An exposed β-strand edge poses a particular chemical problem. Its backbone offers hydrogen bonds to almost any extended chain, so a binder must pair with it while also fitting the side chains around it. On this target, a YbgC/FadM family acyl-CoA thioesterase from Clostridiaceae, those surroundings mix charged groups, aromatic rings and aliphatic surface from the strand, a helix and nearby loops. All structures and outcomes described here are computed with a structural model, so they are plausible predictions that no measurement has confirmed.

Target sequence: MKSISKIKVRYAETDAMQVVHHANYYIYFEVAREDFIEQFGITYKEMEDQGIMMPLVETQCKYIDAARYGDNLIIETEYDEITPIKVSLKYTVKRENHNKLVATGKTLQTFVDSKTFKIINIKKVHPEIWSKLTKY

Starting minibinder, 67 residues: GRRPPPDPTVRTRFEIRDPGRVIRVDIEVTVSDGSPAELTSAVRDDVFTFVVRYGPHRLAERVNLFS

This is the structural model for those sequences.
């Protein structure tokens, strides 16, 4: 299953050198991940209310081209892997104009109990959420 | 000789005990042509920030650890 997120690059953070490329791709991945999960009928708010957090354990980003202020970006998100204890996602970021690839990424999150911060097996502890995340 | 523009790849791994308590961050930067890169980074609260410099280029990122 794949989700499509559309993001307009709105922030231009400049420093005194004016050569800094503020990528913001991890912020964009955050939005795309939320969109991806919502297609299963679950929000991060609902998971949080159930005492589930998904901390980021690993990330990877390949920076292929610059995203500029005012660009419209298309982010395709899909599972790389999902198990009862972790979710790995992969992201493809393209500029909408001419569909040009600008970045790729991967993130790995674990499922943890929000109070103890211990890894949980979501299939055992929250089987209805697990069923929704793996239904597609 | 002539070579293609370099593409940096950044990989990070986080060891987190509790929200707001990052124990360790391992970060690795590679550039597609093998050229060197300079890295500065920091963790504050639940946000990891880094800046990579490679050739005439500089990129900066913010990573929210709990979203």
């Amino acid at each position: 299953m794949k989700s499509i997120s559309k993001i307009k690059v709105r922030y231009a953070e400049t420093d005194a050198m004016q050569v800094v490329h503020h990528a913001n791709y991890y912020i964009y991945f955050e939005v795309a991940r939320e969109d991806f999960i919502e297609q299963f009928g679950i929000t991060y708010k609902e998971m949080e209310d159930q005492g589930i957090m998904m901390p980021l354990v690993e990330t990877q980003c390949k920076y292929i081209d610059a995203a500029r202020y005012g660009d419209n970006l298309i982010i395709e998100t899909e599972y790389d892997e999902i198990t009862p204890i972790k979710v790995s996602l992969k992201y493809t970021v393209k500029r909408e104009n001419h569909n040009k690839l600008v970045a790729t990424g991967k993130t790995l999150q674990t499922f943890v109990d929000s109070k103890t911060f211990k890894i949980i097996n979501i299939k055992k502890v929250h089987p209805e959420i697990w069923s929704k995340l793996t239904k597609y | 000789g002539r070579r293609p523009p370099p593409d940096p790849t950044v990989r990070t791994r986080f060891e987190i005990r509790d929200p707001g308590r990052v124990i360790r961050v391992d970060i690795e930067v590679t550039v597609s042509d093998g050229s060197p890169a300079e890295l500065t980074s920091a963790v504050r609260d639940d946000v990891f920030t880094f800046v990579v410099r490679y050739g005439p280029h500089r990129l900066a990122e913010r990573v929210n650890l709990f979203s």

In the starting design, binder residues 8, 10, 12 and 14, on the first strand, pair through their backbones with target Y63, C61, T59 and V57. The binder's fifth strand and C-terminal tail meet the target's loops and helix. Each step changes the parent, meaning the best design up to that point, and is compared with it.

## Step 1: positions 8 and 17

The binder's first strand takes two changes, P to I at position 8 and R to E at position 17, and the predicted effect is positive. Like the proline, I8 forms a backbone hydrogen bond with target Y63 and rests against that residue. Position 17 only grazes target F117 with either charge. Nearby, binder D7 gains a salt bridge to target K62. Isoleucine generally suits a β-strand better than proline and may help settle this end of the pairing, but the effects of the two changes cannot be separated. Both are carried forward.

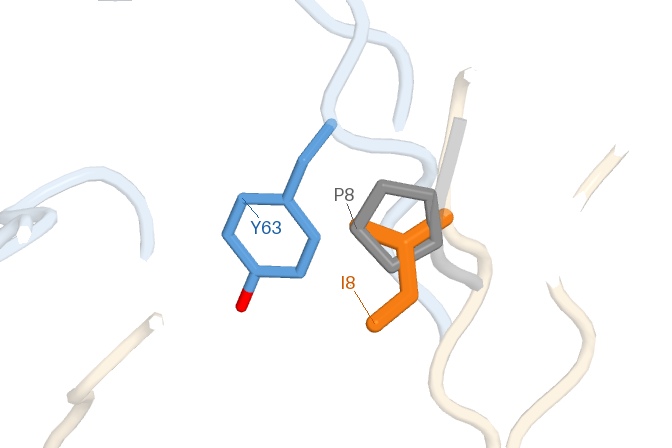
P to I at position 8 beside target Y63, with the old side chain in gray, the new one in orange and the target in blue. Each close-up shows one of several predicted models, with close polar atoms joined by dashes; the description keeps to bonds found in a majority of the models.

## Step 2: position 8

With I to Y at position 8, the design ranks far lower. Tyrosine keeps both the backbone bond and the packing with target Y63. Elsewhere, binder L59 gains contact with target A23, while binder D7 loses its salt bridge to target K62 and binder S67 its hydrogen bond to target R33. The large ring may be hard to accommodate without shifting the binder, although its own contacts show no defect. The parent keeps I8.

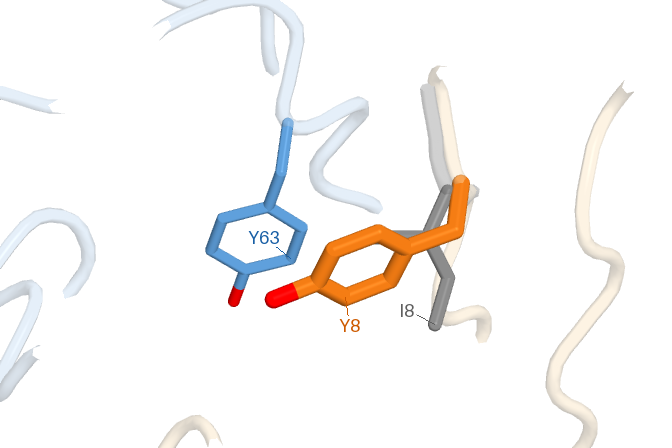
I to Y at position 8, shown with target Y63.

## Step 3: position 17

Changing E to L at position 17 leaves the ranking about the same. Both side chains, at the far end of the first strand, merely skim target F117. A hydrophobic group might be expected to suit that aromatic ring, but this position appears too peripheral to take advantage of it. E17 stays.

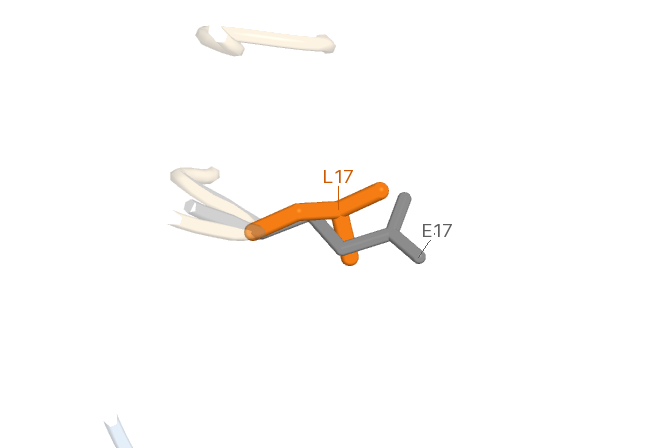
E to L at position 17, with no target residue near enough to be drawn.

## Step 4: position 10

The change V to H at position 10 makes the modelled interaction much weaker. The valine lies within the paired strand, bonded through its backbone to target C61 and nestled against target Y63. Histidine keeps the backbone bond but trades the Y63 contact for packing and a hydrogen bond with target Y26. Binder T9 also loses contact with target Q60, while binder F14 and L59 reach target L56 and A23, respectively.

The new contacts do not compensate. A likely reading is that the space between these tyrosines suits a compact, nonpolar side chain better than a larger polar ring. V10 is retained.

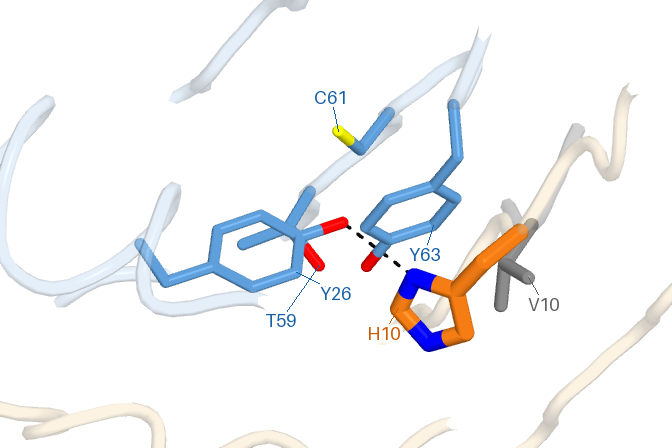
V to H at position 10, among target Y26, T59, C61 and Y63.

## Step 5: position 7

For D to E at position 7, the predicted effect is essentially neutral. From the loop before the first strand, either acid forms a salt bridge with target K62 and lies against target K62 and I64. A hydrogen bond also appears between binder Y54 and target H21, with no evident benefit. The charge pairing seems to tolerate an extra methylene group, and the parent keeps D7.

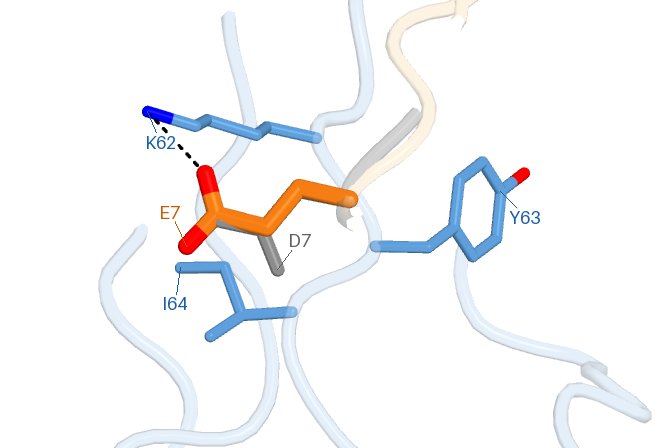
D to E at position 7, next to target K62, Y63 and I64.

## Step 6: position 8

A variant with I to R at position 8 comes out far behind in the prediction. Arginine preserves the backbone pairing and packing with target Y63 and adds a hydrogen bond to that residue's backbone. At the other end of the interface, binder S67 loses its hydrogen bond to target R33. Together with the tyrosine result, this suggests that a large side chain with a polar end fits here less well than an aliphatic one, even when it finds a bonding partner. I8 remains in the parent.

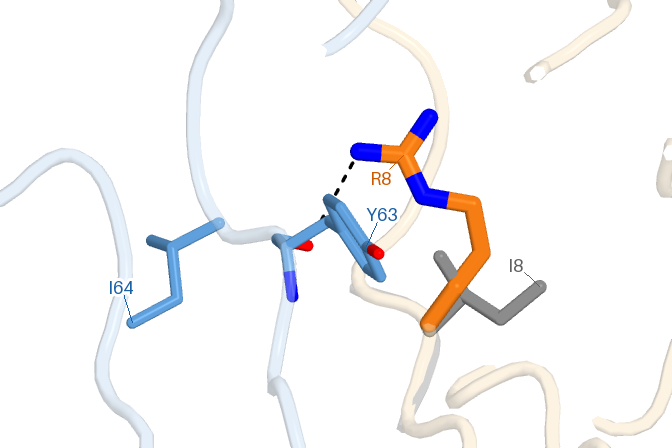
I to R at position 8, with target Y63 and I64.

## Step 7: position 58

Reversing a charge on the fifth strand, R to E at position 58, gives a design roughly level with the parent. The parent's arginine leans on target V19, whereas glutamate only brushes target V20 and H21. Neither forms a salt bridge, which may explain why the sign of the charge matters so little beside this loop. The change is not carried forward.

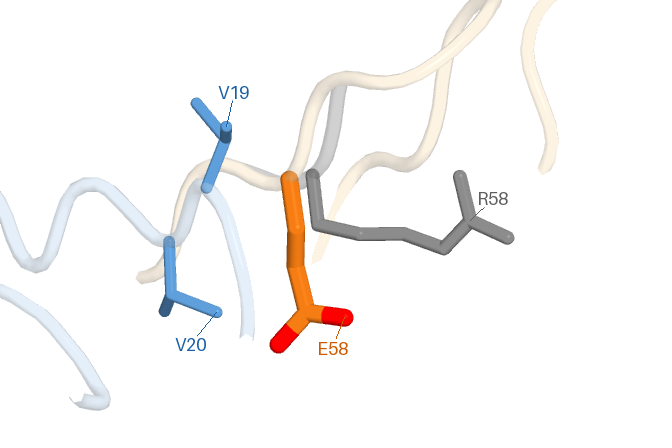
R to E at position 58, near target V19 and V20.

## Step 8: position 66

After F to Y at position 66, the modelled interaction gets weaker. Both rings extend from the binder's tail onto a hydrophobic patch formed by target M53, P55 and F117. The added hydroxyl gains no hydrogen bond to the target, and neighboring binder S67 loses its bond to target R33. Placing a polar group against nonpolar surface plausibly carries a cost for shedding water. The parent retains F66.

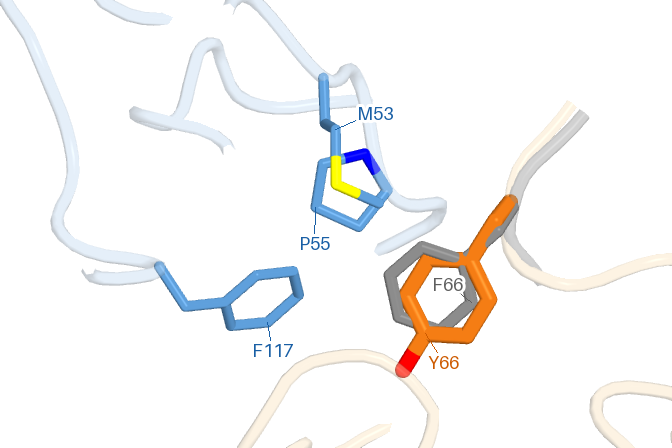
F to Y at position 66, against target M53, P55 and F117.

## Step 9: position 12

The predicted effect of T to R at position 12 is strongly negative. In the parent, threonine sits midway along the strand pairing and shares a backbone hydrogen bond with target T59. The arginine variant cannot be placed reliably on the target, so its contacts are unknown. One possibility is that a long, charged side chain finds no room where the short, β-branched one fits. T12 stays.

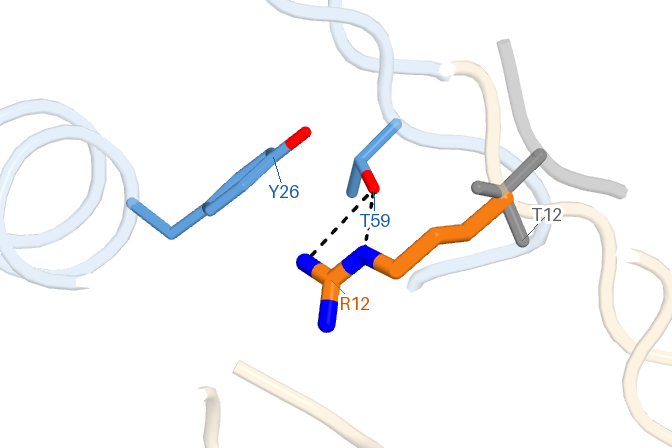
T to R at position 12, with target Y26 and T59.

## Step 10: position 65

The design carrying L to R at position 65 ranks far below the parent. Leucine ties the binder's tail to target L56 through a backbone hydrogen bond. With arginine, the model yields no trustworthy arrangement of the complex. Arginine could in principle make the same backbone bond, so its charge or length probably disturbs how the tail sits, though no contacts are available to confirm this. L65 is kept.

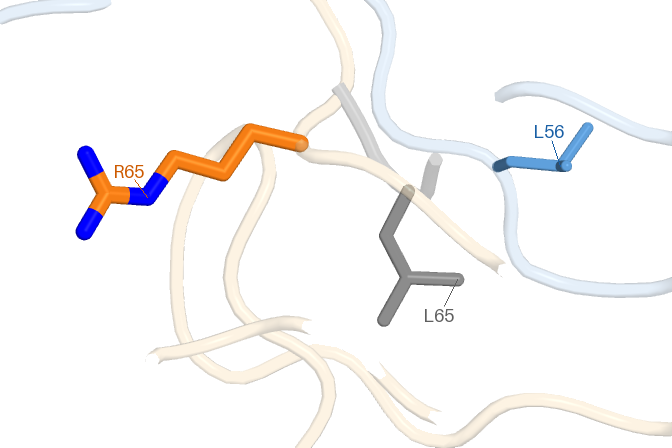
L to R at position 65 beside target L56, with the variant superimposed on the parent's pose.

## Step 11: positions 14 and 59

Together, F to Y at position 14 and L to W at position 59 leave the modelled interaction about as strong as before. Binder Y14 keeps the backbone bond and packing with target V57, extends to target L56, E58 and T59, and hydrogen-bonds to T59. On the fifth strand, binder W59 meets target Y63 as the leucine does. Binder R11 gains a salt bridge to target E58, while binder S67 loses its bond to target R33.

The broader contact brings no net gain, and the two changes could be individually neutral or could offset each other. Neither is adopted.

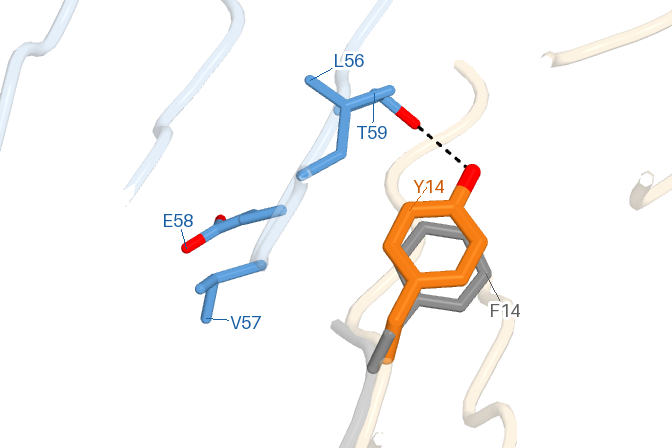
F to Y at position 14, along target L56, V57, E58 and T59.

## Step 12: position 66

With F to I at position 66, the design comes out about even in the prediction. Isoleucine still covers target P55 and F117 but no longer reaches target M53. Binder F14 gains contact with target L56, and binder S67 loses contact with target E30. Set beside the tyrosine variant, this suggests that nonpolar character matters more on this patch than an aromatic ring. F66 remains.

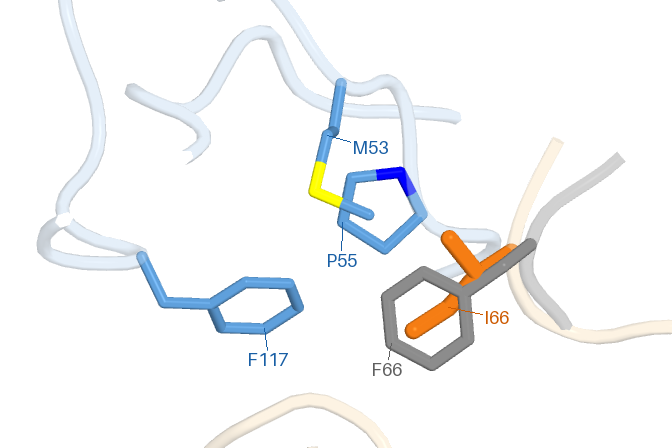
F to I at position 66, beside target M53, P55 and F117.

## Step 13: position 18

Changing D to R at position 18 puts the design ahead in the prediction. Aspartate, at the end of the first strand, scarcely reaches target F117, while arginine lies against it. Its long aliphatic segment and flat, positively charged end both suit an aromatic surface, which probably accounts for the gain, although removing the negative charge could also contribute. R18 becomes part of the parent.

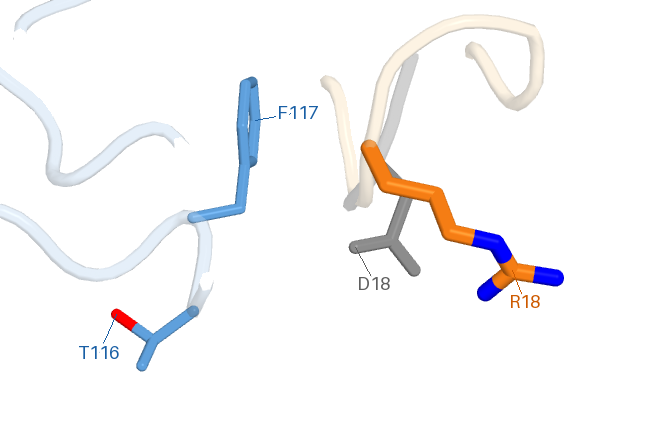
D to R at position 18, with target T116 and F117.

## Step 14: position 14

The change F to I at position 14 has no appreciable predicted effect. Isoleucine maintains the backbone bond and side-chain contact with target V57, and binder T12 gains a hydrogen bond to target T59. A smaller, strand-favoring hydrophobic residue apparently serves as well as the ring. The parent keeps F14.

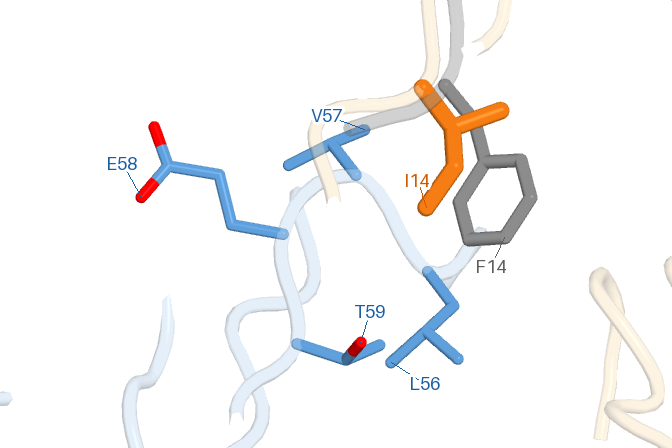
F to I at position 14, alongside target L56, V57, E58 and T59.

## Step 15: position 8

The variant with I to L at position 8 ranks higher. Both isomers form the backbone bond with target Y63 and sit against it, and the only other difference is that binder F50 loses contact with target Y26. The contacts therefore do not explain the gain. Leucine branches farther from the backbone and may present the same nonpolar bulk in a better-fitting shape. L8 is carried forward.

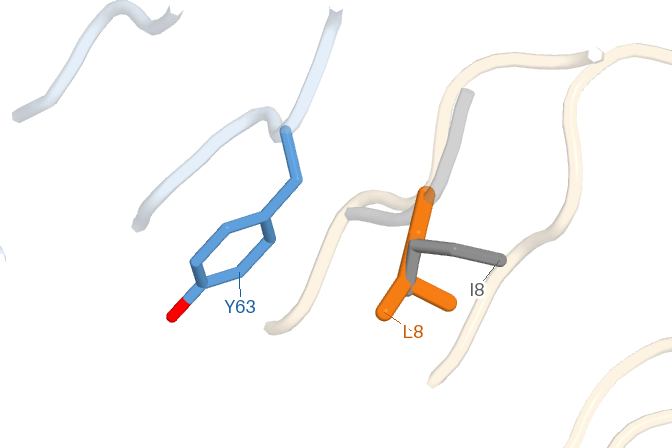
I to L at position 8, next to target Y63.

## Step 16: position 11

After R to H at position 11, the ranking is essentially unchanged. On the first strand, the parent's arginine touches and hydrogen-bonds to target Q60. Histidine contacts both target E58 and Q60 and directs its hydrogen bond to E58. One polar partner seems to substitute for the other, and R11 is retained.

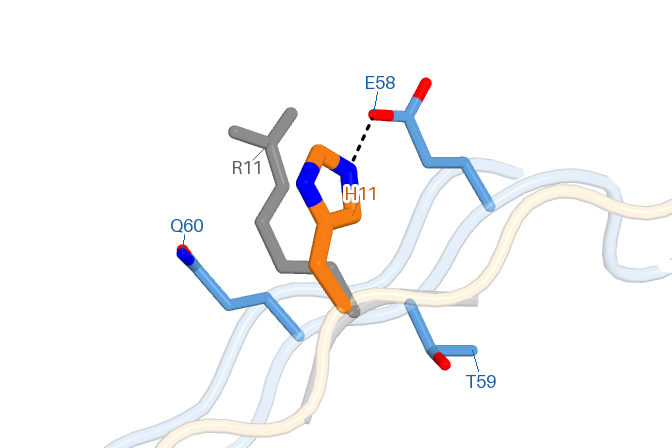
R to H at position 11, with target E58, T59 and Q60.

## Step 17: positions 60 and 65

Combining A to I at position 60 with L to H at position 65 makes the modelled interaction much weaker. The alanine, on the fifth strand, forms backbone hydrogen bonds with target H21 and A23 and fits against target H22. Isoleucine loses those bonds and has only marginal contact with H22 and A23. Binder H65 keeps the backbone bond to target L56.

Farther away, binder R11 exchanges its hydrogen bond to target Q60 for contact and a salt bridge with target E58, while binder R13 and R18 lose their packing against target E58 and F117, respectively. Bulk at position 60 may push the strand off the target loop, and polarity at position 65 may unsettle the tail, but neither effect is isolated. Both changes are discarded.

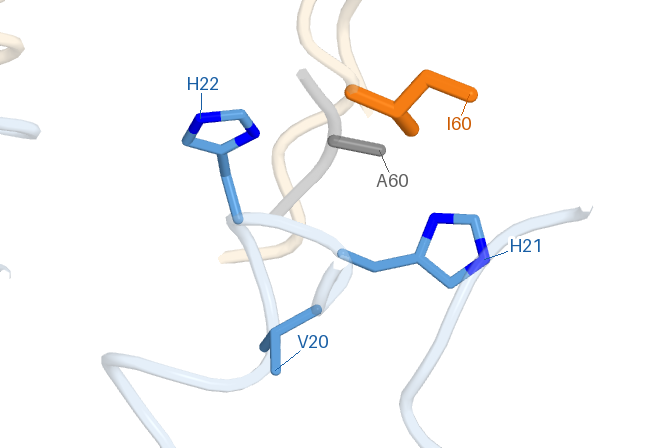
A to I at position 60, near target V20, H21 and H22.

## The final design and what the target favors

The best design overall is the one from step 15, which differs from the start by P to L at position 8, R to E at position 17 and D to R at position 18. It ranks far above the starting design, and its interface is predicted with confidence.

Final sequence: GRRPPPDLTVRTRFEIERPGRVIRVDIEVTVSDGSPAELTSAVRDDVFTFVVRYGPHRLAERVNLFS

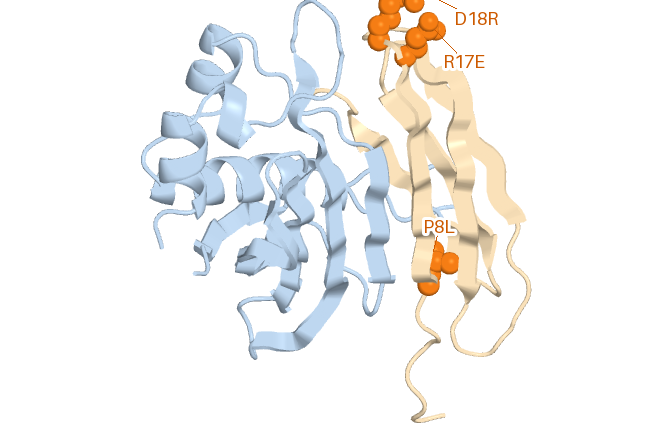
The final complex, with the target in pale blue, the binder in pale orange and the side chains that differ from the start as orange spheres.

The predictions favor a binder that pairs with the target strand through positions 8, 10, 12 and 14. Position 8 does best with an aliphatic side chain, leucine ahead of isoleucine. Positions 10 and 12 favor compact valine and threonine over the larger residues tried, while position 14 accepts phenylalanine or isoleucine. Flanking this segment, either acid at position 7 pairs with target K62, and arginine at position 18 reaches target F117.

On the binder's other contact segment, A60 and L65 make backbone bonds to target loops, and a nonpolar residue at position 66 covers target P55 and F117. Binder E61 and N64 supply hydrogen bonds around the target helix, though their importance is untested. Positions 11, 17 and 58 tolerate the alternatives tried.

The predictions disfavor tyrosine or arginine at position 8, histidine at 10, arginine at 12 or 65, a ring hydroxyl at 66 and possibly extra bulk at 60. At this site, an added hydrogen bond appears to count for less than a side chain of suitable size and polarity that leaves the backbone pairing intact.